Researcher: The target is a MobA-like NTP transferase domain-containing protein from Cyanophyceae.

Target sequence: MNKSIGIIILAAGASTRLGQPKQLLIYKGNSLIFNTVEIAVNSGCSPIIVVLGAYGNLILPEISNLPVKIVENYDWQEGMNTSIRAGINTLQTTQ

Starting minibinder: QNIEELPKIFFPAGNFYIFLQGELIDGPLVVVADAAFEPETDEPDKKVFKRVVKKLKKKESKKEIKQLKKLYNGIKKLAEDLSQ

Modelled complex:
């Protein structure tokens, strides 16, 4: 059976401890979220779903050119389970 | 489709927690990373990763094992570089 490994990347949180979006921290010349998503893309796993929330408008440009599916979770403040649910629902409709 | 039934692996990296979720039976293996949550006290669990690889070996899923190892090692290195 030709099944692929699907990946859900949660990037919906507010990063309140840092005072800035952790997803946008620079690591080796690129944002942390870009590096994380690029690792997933380079693994060969598919599909790759990125769940955005608190900083969605700032994060989207960092990853919009990568071969991933992006979903926004407007309920991100209600907890990580809402973001996981959004990612799984998207994964299931993509299969 | 109950997400509580899927196994999880957590990699702490400051506010990034990266986990592999899912079981390779006939469905996707799901990896989840969340910058907003601290993990439970469960560490990035090499035991869970090895269990998934063992299941893939039983199915002779050589391609998927390579993909999963590449993902795991890449995320682990990123998490280690971010940790103090």
């Amino acid at each position: 059976m030709n099944k692929s490994i699907g990946i859900i990347i949660l990037a919906a949180g507010a990063s309140t401890r840092l005072g800035q979006p952790k997803q946008l921290l620079i690591y080796k010349g690129n944002s942390l979220i870009f590096n994380t998503v690029e690792i997933a893309v380079n693994s060969g796993c598919s599909p790759i779903i990125v769940v955005l929330g608190a900083y969605g408008n700032l994060i989207l440009p960092e990853i919009s050119n990568l071969p991933v599916k992006i979903v926004e979770n407007y309920d991100w403040q209600e907890g990580m389970n809402t973001s996981i649910r959004a990612g799984i629902n998207t994964l299931q409709t993509t299969q | 489709q109950n997400i509580e039934e899927l196994p999880k692996i957590f990699f702490p990296a400051g506010n990034f927690y990266i986990f592999l979720q899912g079981e390779l039976i006939d469905g996707p293996l799901v990896v989840v990373a969340d910058a907003a949550f601290e993990p439970e006290t469960d560490e990035p669990d090499k035991k869970v990763f090895k269990r998934v690889v063992k299941k893939l070996k039983k199915k002779e899923s050589k391609k998927e094992i390579k993909q999963l190892k590449k993902l795991y090692n890449g995320i682990k290195k990123l998490a280690e570089d971010l940790s103090q």

Modeller: All structures and outcomes here are predictions, with no experimental measurements behind them.

Researcher: What happens to the binder with Gly14Ala + Pro28Gln?

Modeller: It outperforms the start in silico and becomes the reference, the design that further replacements build on. Pro28, on strand 4, rests against target Leu91, whereas Gln28 hydrogen-bonds to target Gln95 and the backbone of Ser4 and Ser46. Loop position 14 makes no lasting contact either way, so the glutamine amide is the likelier contributor, though the pair leaves that unproven.

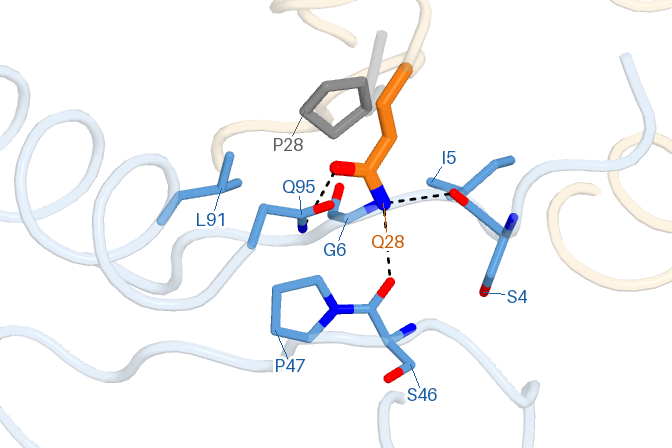
Pro28Gln near target Ser4, Ser46, Leu91 and Gln95, with the old side chain gray, the new one orange and target residues blue. In every panel, a dashed line is a polar contact in that particular model; the description keeps to bonds found in a majority of the models.

Researcher: How about Phe37Asn + Leu78Val?

Modeller: The modelled interaction is about as strong, so the reference stays. On helix 2, the shorter Val78 keeps target Tyr27 but no longer reaches Asn35 or Ile39. In the loop, Asn37 grazes target Gly13, Lys22 and Met80, where Phe37 has no stable partner.

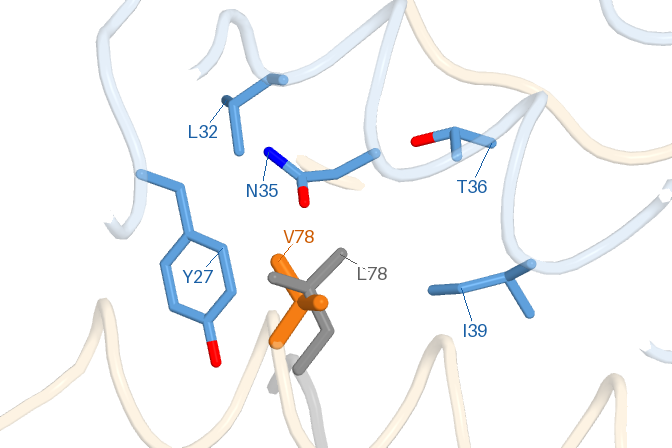
Leu78Val beside target Tyr27, Asn35 and Ile39.

Researcher: And Ala33Phe + Gly74Leu?

Modeller: This pair scores below the reference and is dropped. Phe33 keeps strand 4's backbone hydrogen bonds to target Ile8 and Leu10 and adds packing against Ile7, Ile9 and Thr36. Leu74, on helix 2, meets target Ile39, but binder Val31 loses target Ile7. The added bulk may crowd the interface, and either replacement could be responsible.

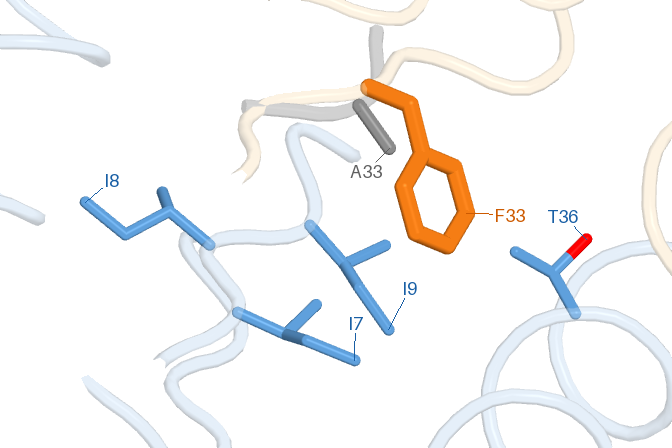
Ala33Phe among target Ile7, Ile8, Ile9 and Thr36.

Researcher: What does Leu29Met + Ala35Ile do?

Modeller: Predicted affinity hardly moves, and neither strand 4 replacement is kept. Met29 preserves leucine's packing against target Ile5 and its backbone bond to Gly6. Ile35 exchanges alanine's backbone bond to target Leu10 for contact with Leu32, Ile33 and Thr36, perhaps an even trade.

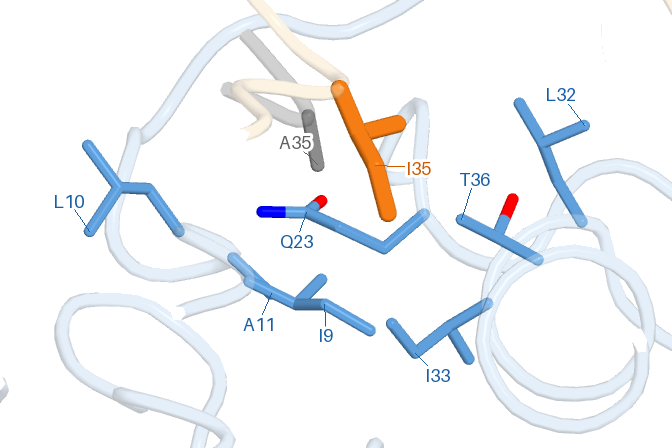
Ala35Ile near target Leu10, Leu32, Ile33 and Thr36.

Researcher: The next round has Asp26Glu + Leu29Val.

Modeller: It scores level with the reference, which stands. In a loop, Glu26 turns a faint contact with target Lys3 into a backbone hydrogen bond. Val29 still holds target Ile5 and Gly6, suggesting that this position accepts several hydrophobic shapes.

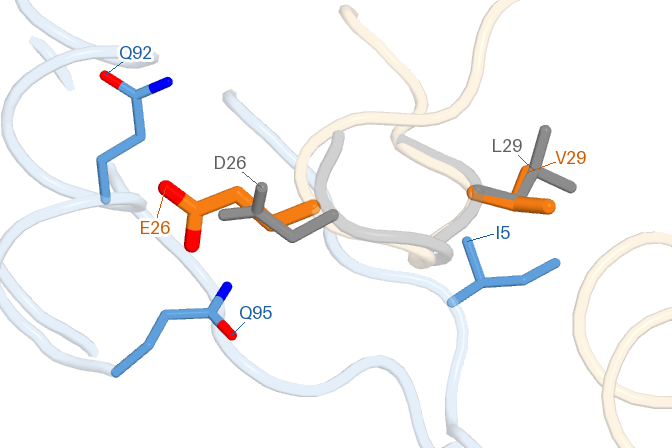
Asp26Glu + Leu29Val with target Ile5, Gln92 and Gln95.

Researcher: What about Leu71Pro alone?

Modeller: It is expected to reduce affinity sharply and is discarded. Leu71 sits in helix 2 against target Ile7, and with proline the binder cannot be placed reliably. Proline lacks the backbone NH that a helix uses for hydrogen bonding, so it probably distorts the helix as well as removing leucine's packing.

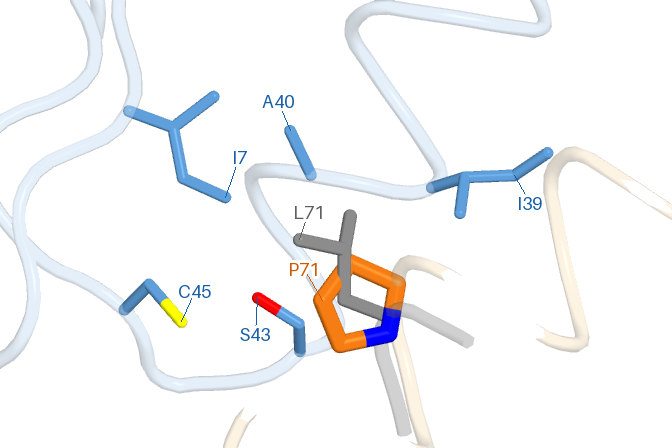
Leu71Pro near target Ile7, Ala40 and Ser43.

Researcher: How does Ile25Lys + Gln67Lys fare?

Modeller: It roughly ties in silico, leaving the reference in place. Ile25, on strand 3, lies against target Ile88 and Gln92, while lysine only brushes the latter. On helix 2, Lys67 gives up glutamine's hydrogen bonds to target Ser4, Ile5 and Gly44 and lies along Ser43, Gly44 and Cys45. New bonds from binder Glu64 and Lys70 to the target backbone may compensate.

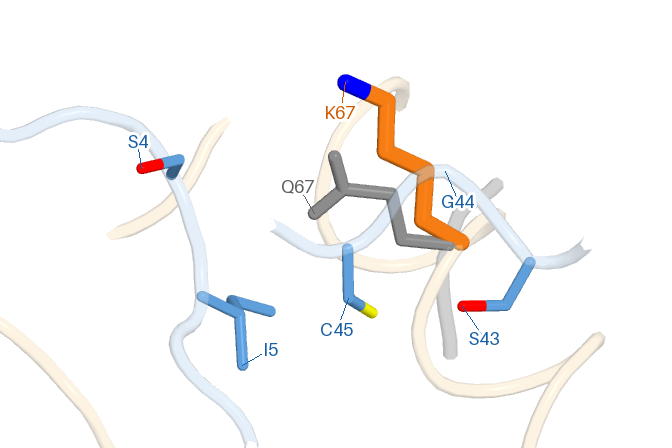
Gln67Lys with target Ser4, Ile5, Ser43, Gly44 and Cys45.

Researcher: And Val32Tyr + Leu71Arg?

Modeller: The modelled interaction gets much weaker, so both are rejected. Val32, on strand 4, contacts target Ile8 and Leu10, and binder Leu71 contacts target Ile7, but the variant yields no dependable complex. A large ring and a charge plausibly fit these aliphatic surfaces poorly, although their effects cannot be separated.

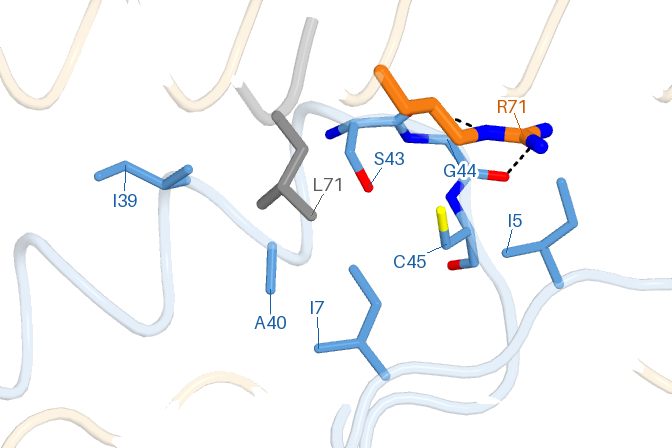
Leu71Arg near target Ile7, Ile39 and Ala40.

Researcher: What comes of Ala33Glu?

Modeller: It scores about the same and is not retained. The binder shifts, however: position 33 loses its backbone bonds to target Ile8 and Leu10, which now meet binder Phe19 and Tyr17, respectively. Since Glu33 has no lasting target contact, the tie is no evidence that the original site accepts a charge.

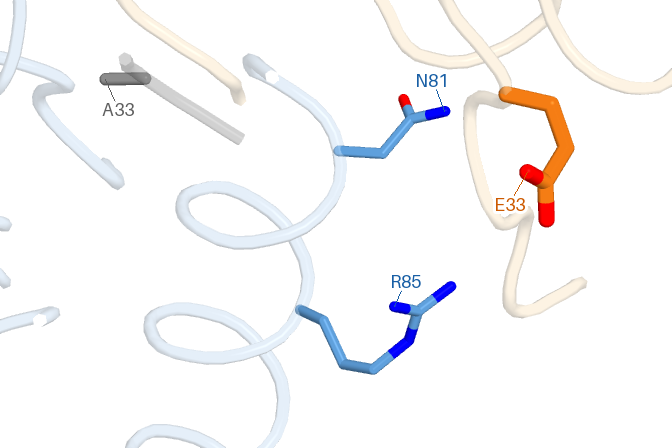
Ala33Glu with target Asn81 and Arg85, the old binder overlaid on the new pose.

Researcher: What about Val32Leu + Phe37Gly?

Modeller: Expected affinity is essentially unchanged, as is the reference. The binder again moves, with Leu32 losing valine's hold on target Ile8 and Leu10 and position 37 still unengaged. Binder Lys70 picks up target Asn42, but the contacts do not clearly explain the tie.

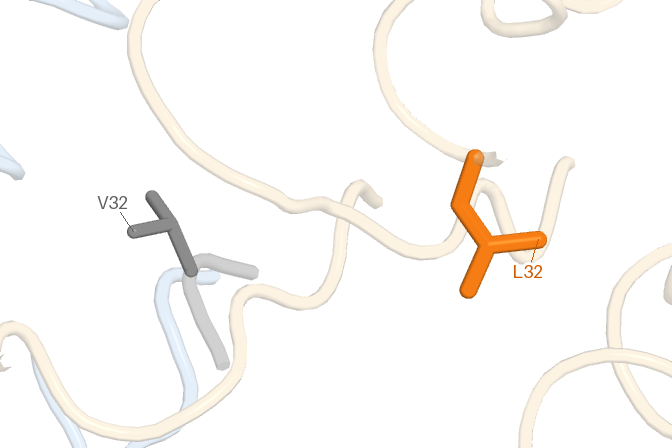
Val32Leu, the old binder overlaid on the new pose, with no target residue near enough to draw.

Researcher: How does Ala35Phe compare?

Modeller: It scores far above the reference and takes its place. Alanine's backbone bond to target Leu10 gives way to ring packing against Lys22 and Leu32. A broad aromatic face probably suits the leucine and the hydrocarbon stretch of the lysine. This single replacement earns the credit, even as binder Gln28 loses its bonds to target Ser4 and Ser46.

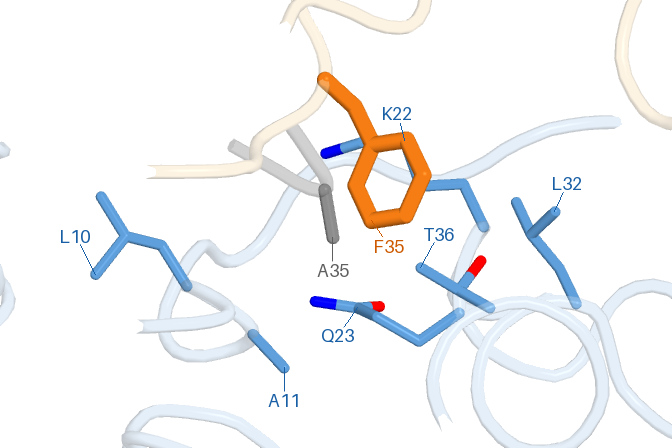
Ala35Phe beside target Leu10, Lys22 and Leu32.

Researcher: From there, what does Gln28Tyr + Gly74Val do?

Modeller: It underperforms badly in silico and is set aside. In the reference, Gln28 only skims target Ser4, and Gly74 skims target Ile39. The variant has no trustworthy bound arrangement to inspect. Both rounds that enlarge position 74 lose ground, hinting at limited room, but each includes another replacement.

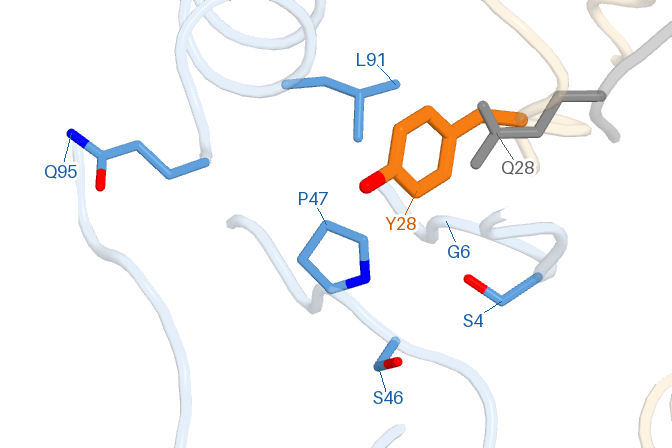
Gln28Tyr near target Ser4, Pro47, Leu91 and Gln95.

Researcher: And Phe16Lys + Phe35Ile?

Modeller: A large drop in affinity is predicted, so both phenylalanines stay. On strand 3, Lys16 trades packing against target Leu32 for a backbone hydrogen bond to Lys22. Ile35 touches target Ile9, Gln23, Leu32, Ile33 and Thr36 and restores the Leu10 backbone bond, yet loses Lys22. Isoleucine also shows no advantage over alanine in the earlier pair, so ring shape may matter more than a longer list of neighbours. Losing Phe16 could contribute too.

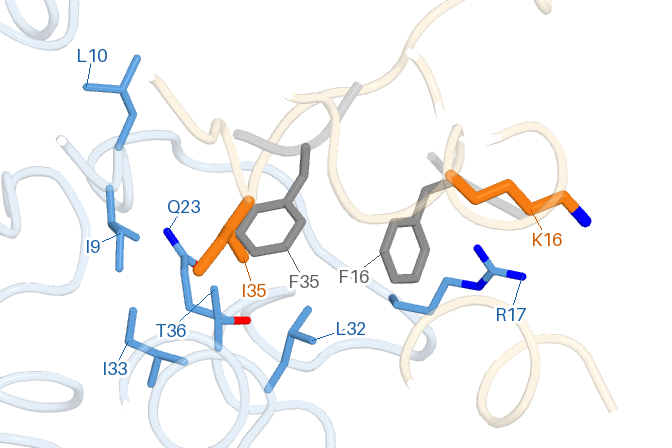
Phe16Lys + Phe35Ile with target Gln23, Leu32, Ile33 and Thr36.

Researcher: What happens with Lys70Asn + Leu71Thr?

Modeller: The modelled interaction gets far weaker, and the reference holds. Asn70 keeps lysine's contact with target Ser43. Thr71 hydrogen-bonds to that serine but loses target Ile7. This suggests that a small polar side chain cannot stand in for leucine's hydrophobic reach, consistent with the proline and arginine rounds.

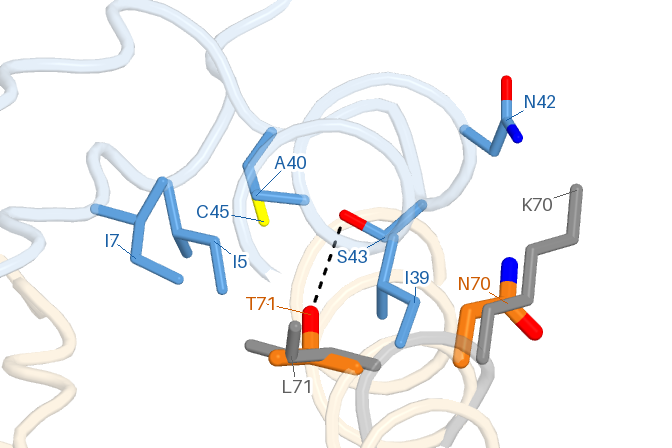
Lys70Asn + Leu71Thr near target Ile7, Asn42 and Ser43.

Researcher: How about Gln28Tyr + Ile75Ser?

Modeller: It scores far below the reference and is not carried forward. Tyr28 gains packing against target Ser4, Pro47 and Leu91 and a hydrogen bond to Gln95. On helix 2, however, Ser75 scarcely reaches target Ile39, isoleucine's partner, and Gln67 loses contacts with target Ser4 and Ile5. Poorer helix packing is a plausible cause, but Tyr28 appears in two large losses and cannot be cleared.

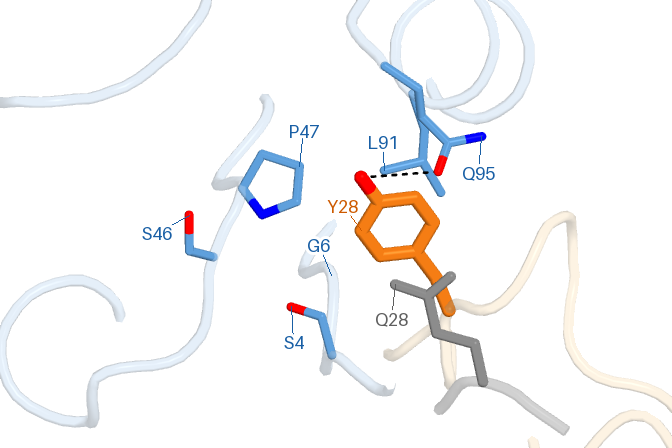
Gln28Tyr among target Ser4, Pro47, Leu91 and Gln95.

Researcher: What does Asp34Gly + Phe37Asp give?

Modeller: It is expected to enhance affinity and becomes the reference. Gly34, on strand 4, retains little of aspartate's contact with target Leu10, while Asp37 gives an idle loop position a salt bridge to target Lys22. Binder Phe16 also gains target Lys22 and Leu25. Pairs with asparagine or glycine at 37 only tie, which points to the charge, though Gly34 may share the credit.

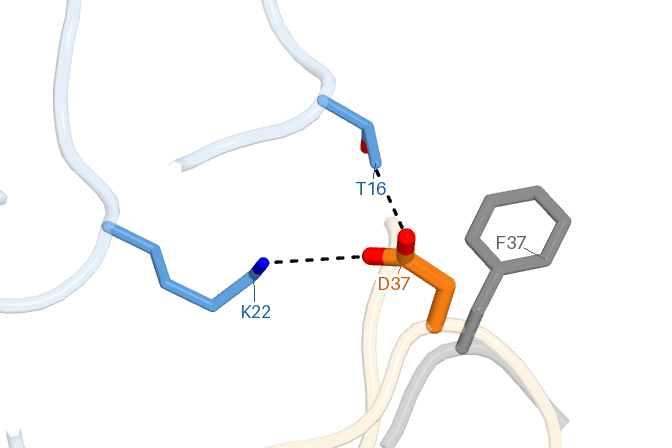
Phe37Asp with target Thr16 and Lys22.

Researcher: Which design ranks highest overall?

Modeller: The one carrying Gly14Ala + Pro28Gln + Asp34Gly + Ala35Phe + Phe37Asp. It far outperforms the start in silico, and its interface is predicted with confidence.

Its sequence: QNIEELPKIFFPAANFYIFLQGELIDGQLVVVAGFADEPETDEPDKKVFKRVVKKLKKKESKKEIKQLKKLYNGIKKLAEDLSQ

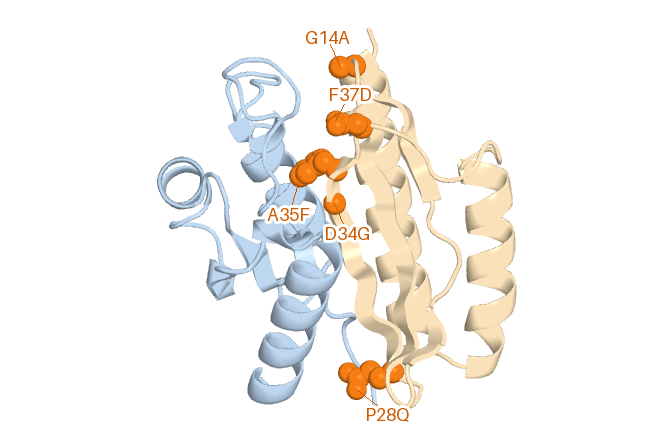
The whole final complex, with the target pale blue, the binder pale orange and side chains that differ from the start as orange spheres.

Researcher: So what does this target want from a binder?

Modeller: The predictions favor a paired strand supported by a hydrophobic helix face. Binder Val31 and Ala33 supply backbone bonds along target Gly6, Ile8 and Leu10, with nonpolar side chains at binder positions 29, 30 and 32 packing alongside. On helix 2, Leu71 covers target Ile7, Ile75 covers target Ile39, and Leu78, Asp81 and Leu82 gather around target Tyr27.

The clearest preference is for phenylalanine at binder position 35, joining Phe16 against target Lys22 and Leu32. An acidic residue at 37 appears to complement that lysine, and glutamine is the best-supported choice at 28. Positions 29 and 78 seem to tolerate other hydrophobic residues.

The predictions argue against proline at 71. From paired replacements, and so less firmly, they also disfavor polar or charged residues at 71, serine at 75, lysine at 16, tyrosine at 28 or 32, phenylalanine at 33 and added bulk at 74.